Student: The site on this J domain-containing protein from Methylococcales mixes methionines and tyrosines with charged and polar groups. How can a nanobody cover the greasy parts without burying unpartnered charges?

The target is: MNVRQKDLYKILGVIDSAEIVVIKAAYKALMMMYHPDRSDGNKEEAIKKAKELNEAYTILTDPDKRKKYDMDRSGTTFKSAEKSEEELRTKKELKKSLAEIKTLLKEFQQLVKTLSH

The starting nanobody is: QVQLVESGGGLVQAGGSLRLSCAASGSISSGNNVGWYRQAPGKQRELVAAIYRGEFLRYADSVKGRFTLSRDNAKNTVYLQMNSLKPEDTAVYYCNVLADTYYWGQGTQVTVSS

Tutor: The structures and outcomes here are computational predictions, not measurements, and only experiments could confirm them. We judge each substitution against the reference, the best design so far. Numbering runs sequentially along each chain, without an antibody scheme.

Student: The nanobody's D100, in CDR3, makes a backbone hydrogen bond to target K51. What does D100S do?

Tutor: It scores level with the reference, which stays. Its placement is uncertain, but the acid appears dispensable, as a backbone contact would allow.

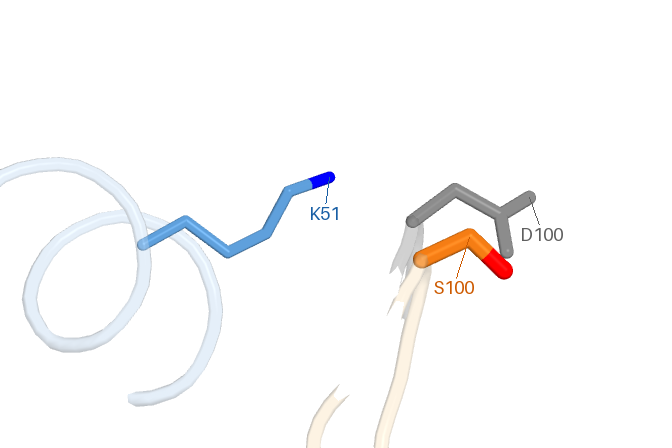
D100S near target K51, with the old side chain gray, the new one orange and the target blue. In every panel, a dashed line is a polar contact in that particular model; the text follows the consensus of the predictions, so the two can differ.

Student: In CDR2, R53 lies against target Y27, N54 and Y57 and hydrogen-bonds to T58. The nanobody's R58 meets target M32 and H35, while its T101 grazes target I47. What about R53H, R58T and T101M together?

Tutor: The score is essentially unchanged, so none is kept. Histidine retains the target contacts except N54, threonine only brushes M32, and methionine still grazes I47. Gains and losses could be cancelling.

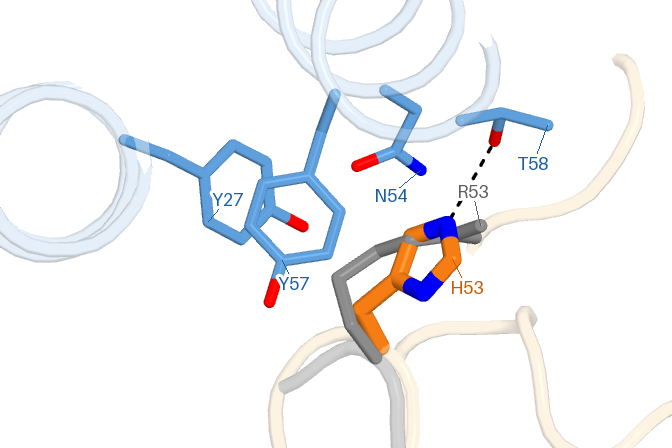
R53H among target Y27, N54, Y57 and T58, with the old binder overlaid on the new pose.

Student: And R58P, replacing the arginine that hydrogen-bonds to target H35?

Tutor: That scores below the reference and has no reliable pose. Proline cannot donate that bond and may distort the backbone.

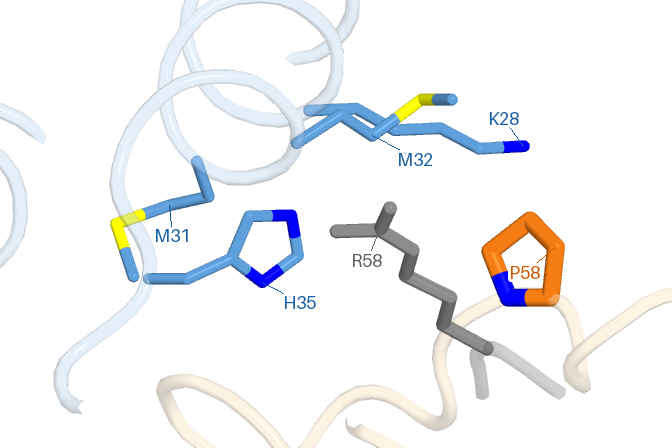
R58P near target M32 and H35, superimposed on the earlier pose.

Student: CDR3's L98 rests on target A50 and K51. How does L98V fare?

Tutor: It is expected to be a weaker binder. Its position is unresolved, but valine may be too short to reach that helix.

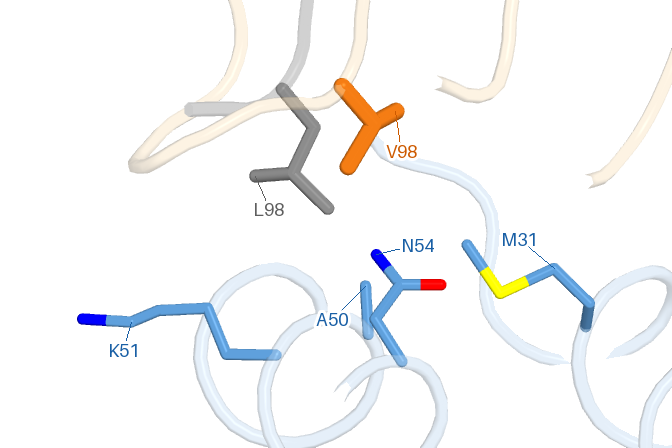
L98V beside target A50 and K51.

Student: What about T101L, where threonine just skims target I47?

Tutor: It scores below the reference, with no dependable pose. So marginal a contact doesn't explain the drop.

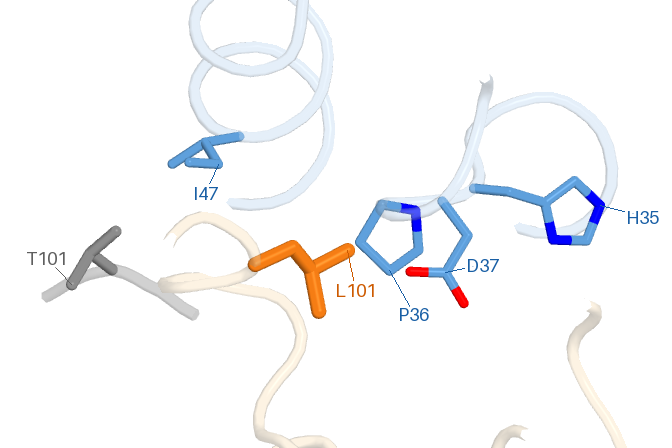
T101L near target P36 and I47, placed on the earlier pose.

Student: What if R53I replaces the arginine touching target Y27, N54, Y57 and T58?

Tutor: The design scores far above the reference and takes its place. Isoleucine keeps the first three contacts but loses the hydrogen bond to T58. The nanobody's E55 also loses its salt bridge to target K24 and its hydrogen bond to Y57. Covering the tyrosines with a compact, uncharged side chain seems to outweigh those bonds.

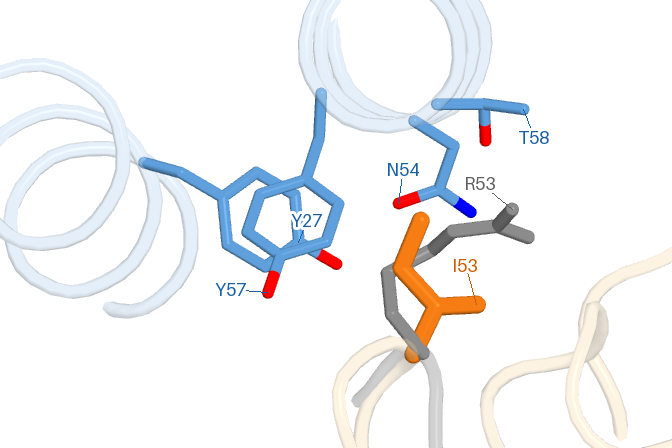
R53I against target Y27, N54, Y57 and T58.

Student: Now the nanobody's F56 touches target Y27 and Y57, its L98 touches A50, and its Y102 touches P36 and I47. What of F56Y, L98F and Y102L together?

Tutor: A much weaker binder is expected, and no trustworthy pose emerges. Three packing residues change shape at once, so none can be singled out.

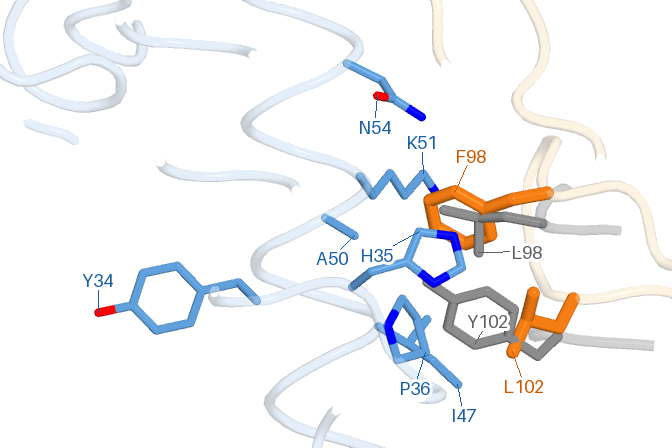
L98F and Y102L near target P36, I47 and A50.

Student: The nanobody's I53 covers target Y27, N54 and Y57, its G54 brushes Y57, and its R58 lies on M32. What happens with I53A, G54K and R58Y?

Tutor: They score far below the reference. Alanine loses target N54, lysine finds no lasting partner, and tyrosine stays on M32, while nanobody E55 regains its bond to Y57. Reduced packing at 53 may contribute, but it isn't isolated.

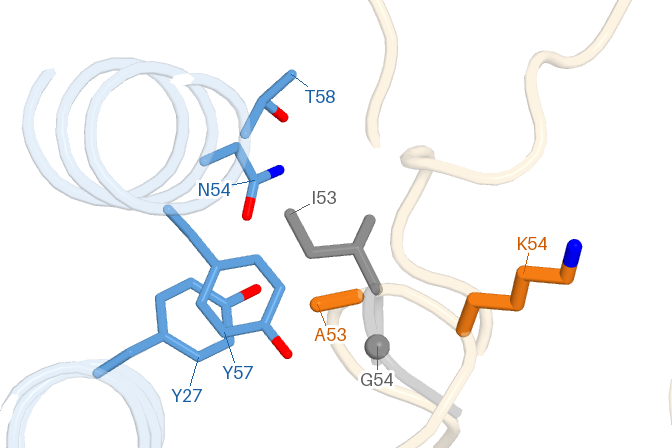
I53A and G54K near target Y27, N54 and Y57.

Student: In CDR1, N33 lightly touches target Y27, M31 and N54. And N33I?

Tutor: It is expected to be a weaker binder. Isoleucine packs against M31 and N54, and the framework gains contacts with target R38 and S39. However, nanobody L98 leaves target A50, and nanobody Y37 and Y102 stop packing against P36. The local gain apparently shifts the wider fit.

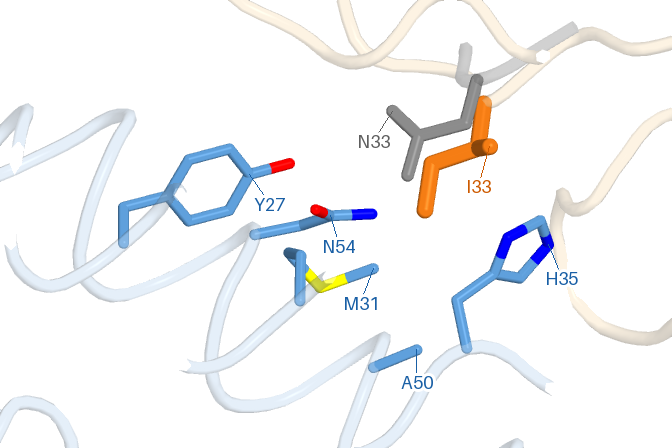
N33I beside target Y27, M31 and N54.

Student: Suppose I53K, G54R and Y102F come together, altering the CDR2 residues by target Y57 and the tyrosine on target P36 and I47?

Tutor: That design scores far below the reference and cannot be placed with confidence. Two added charges beside the target's tyrosines may be costly, though the missing hydroxyl could also matter.

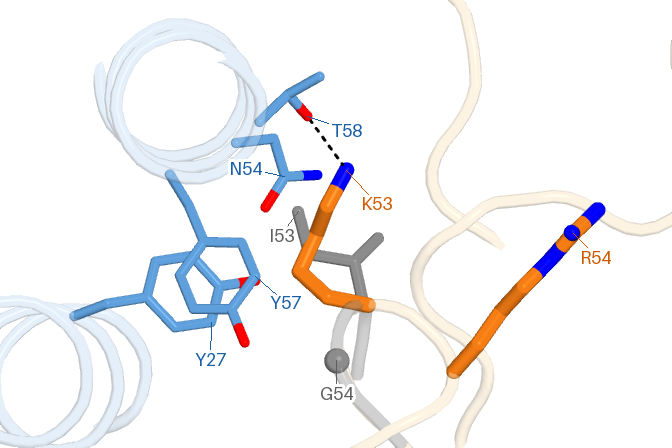
I53K and G54R near target Y27, N54 and Y57.

Student: L98I keeps the size of the leucine on target A50. How does it compare?

Tutor: It scores below the reference. Isoleucine meets target I47 instead, and the nanobody loses packing on P36 and its backbone bond to K51, despite new polar contacts with H35 and D37. Like valine, isoleucine branches close to the backbone, which may fit poorly here.

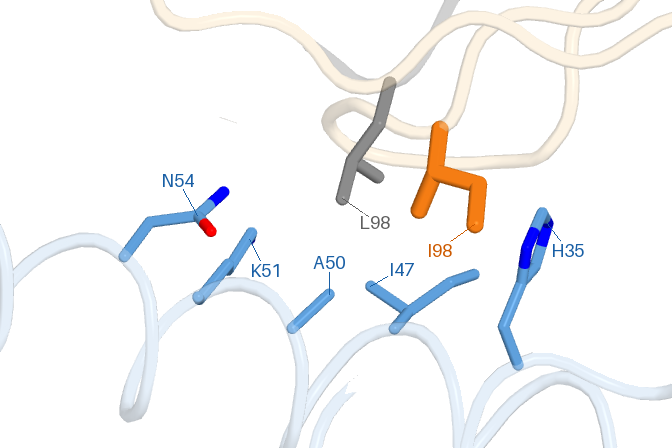
L98I among target I47, A50 and K51.

Student: What does G54V do, where the nanobody's glycine grazes target Y57?

Tutor: We expect a weaker binder, even though valine packs against Y57. Perhaps the loop needs a backbone shape that glycine adopts more easily.

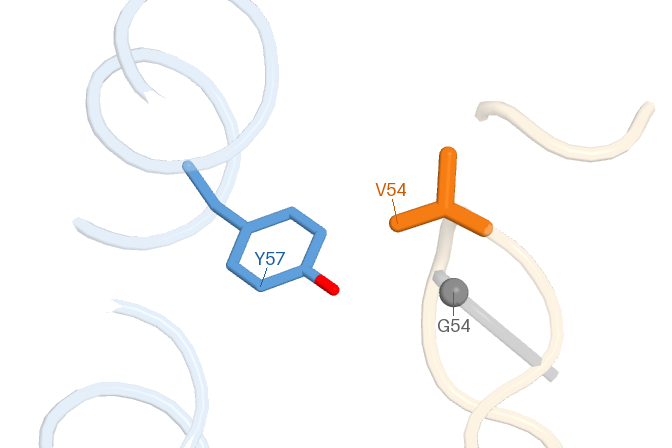
G54V next to target Y57.

Student: And F56R, replacing the ring on target Y27 and Y57?

Tutor: It scores below the reference. Arginine lies along target K24 and Y57 and comes near K28. Lost packing on Y27 and repulsion between positive charges are plausible causes.

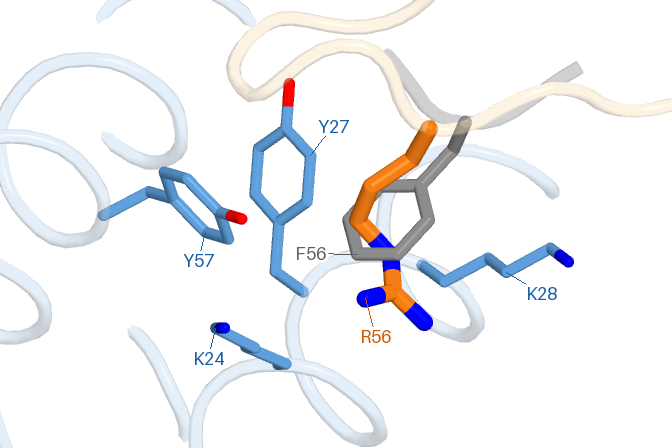
F56R among target K24, Y27, K28 and Y57.

Student: How about L98R, at the leucine touching target A50?

Tutor: This is expected to be a far weaker binder. There is no credible pose, but a positive charge would probably sit badly between the target's alanine and K51.

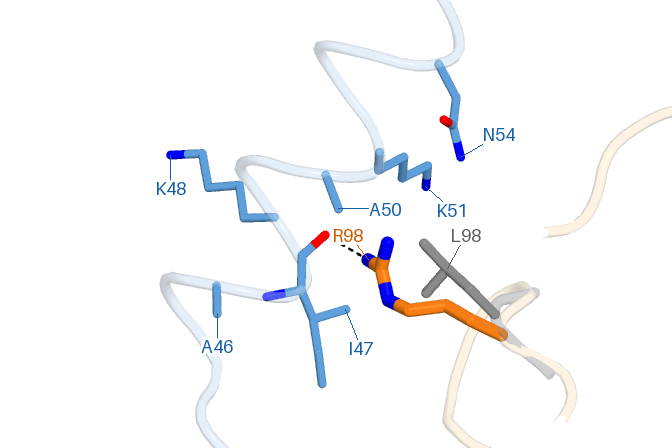
L98R near target I47, A50 and K51.

Student: And the opposite charge against target A50, with L98E?

Tutor: It also scores far below the reference, again without a settled pose. Since both charges fare poorly, burying either one is the likelier problem.

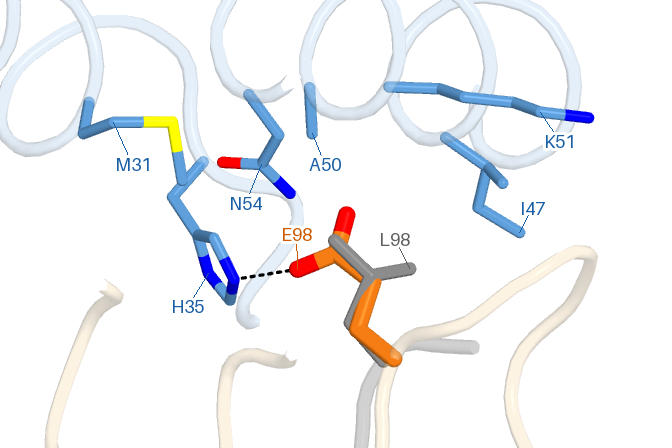
L98E near target I47, A50 and K51.

Student: What about F56W, at the phenylalanine on target Y27 and Y57?

Tutor: It scores above the reference and is carried forward. Tryptophan keeps Y27, leaves Y57, and reaches target K28, M31 and M32. Its broad ring probably suits the methionines and the lysine's hydrocarbon stem.

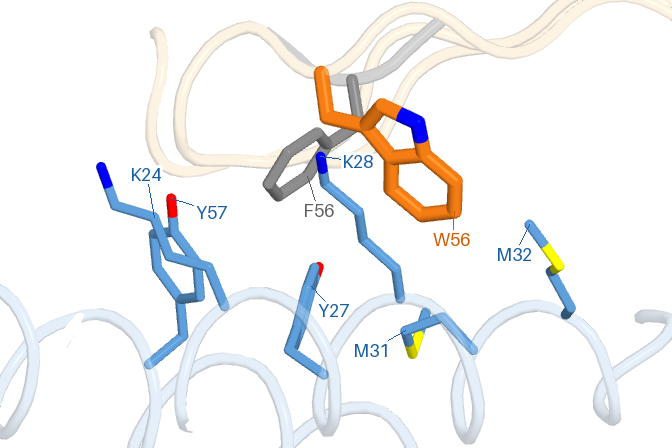
F56W among target Y27, K28, M31, M32 and Y57.

Student: The nanobody's G31 and E55 have no persistent target contacts, and its A99 skims target K51. What do G31A, E55D and A99L do together?

Tutor: A stronger binder is expected, and this becomes the reference. The new residues still make little or no contact. Elsewhere, nanobody N33 gains packing on target M31 and L98 on K51, while nanobody Y52 and I53 leave Y27. The loops may settle differently, but no single substitution can take credit.

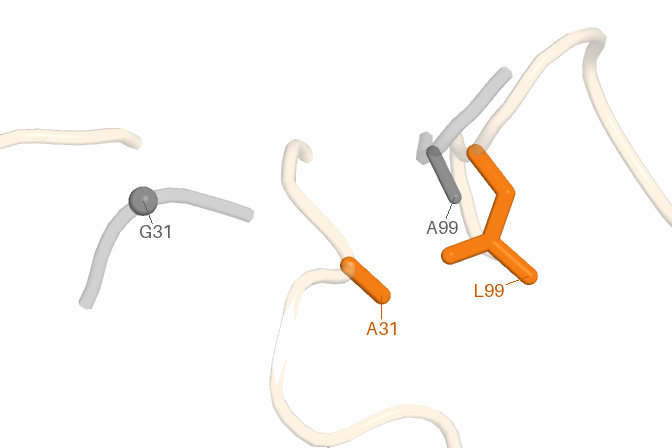
A99L and G31A, with no target residue close enough to draw.

Student: W56 spans target Y27, K28, M31 and M32. What happens with W56F in this background?

Tutor: The design scores far below the reference. Phenylalanine touches target K24, Y27, K28 and Y57 but neither methionine, which supports the idea that covering them matters.

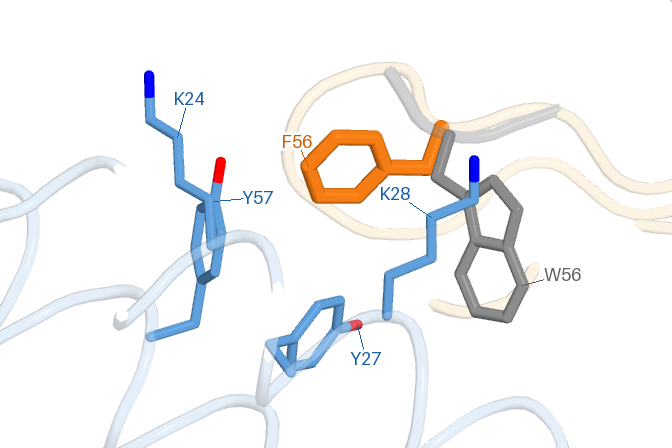
W56F near target K24, Y27, K28 and Y57, with the old binder overlaid on the new pose.

Student: CDR2's Y52 rests on target M31. What about Y52W?

Tutor: It is expected to be a much weaker binder. The new ring touches target Y27, M31, M32 and H35, but nanobody W56 loses Y27 and M31, and N33 loses M31. The two tryptophans seem to compete for one surface.

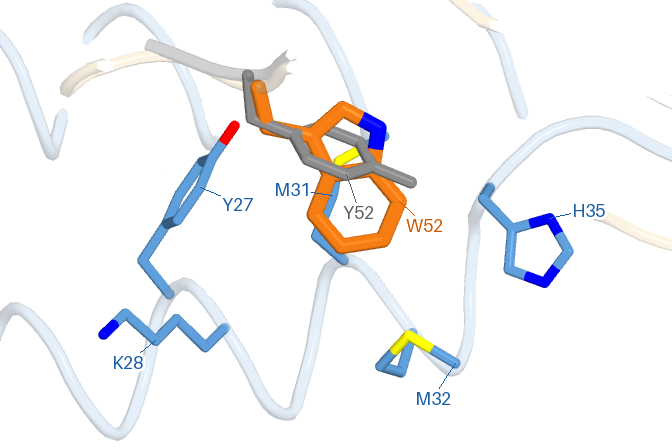
Y52W among target Y27, M31, M32 and H35.

Student: Which design comes out best overall?

Tutor: The one carrying G31A, R53I, E55D, F56W and A99L. It scores far above the start, with a moderately confident predicted interface.

Its sequence is: QVQLVESGGGLVQAGGSLRLSCAASGSISSANNVGWYRQAPGKQRELVAAIYIGDWLRYADSVKGRFTLSRDNAKNTVYLQMNSLKPEDTAVYYCNVLLDTYYWGQGTQVTVSS

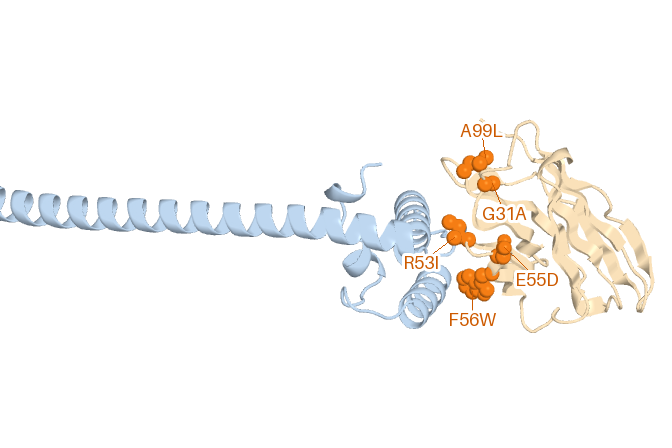
The final complex, with the target pale blue, the binder pale orange and the changed side chains as orange spheres.

Student: So what does this target want from a binder?

Tutor: The predictions favor well-fitted nonpolar packing. In CDR2, that means isoleucine at 53 against target N54 and Y57, tryptophan at 56 over Y27, K28, M31 and M32, and tyrosine at 52 on M31. In CDR3, leucine at 98 suits target A50 and K51, while the nanobody's Y102 covers P36, I47 and A50. Framework Y37, R45 and W104 meet the target loop from H35 to D37, with R45 forming a salt bridge to D37.

They also favor keeping the nanobody's N33, which hydrogen-bonds to target N54, and its G54. They argue against charge or branching near the backbone at nanobody position 98, arginine at 56, proline at 58, leucine at 101, and a second tryptophan at 52, where added contacts appear to displace a neighbor's.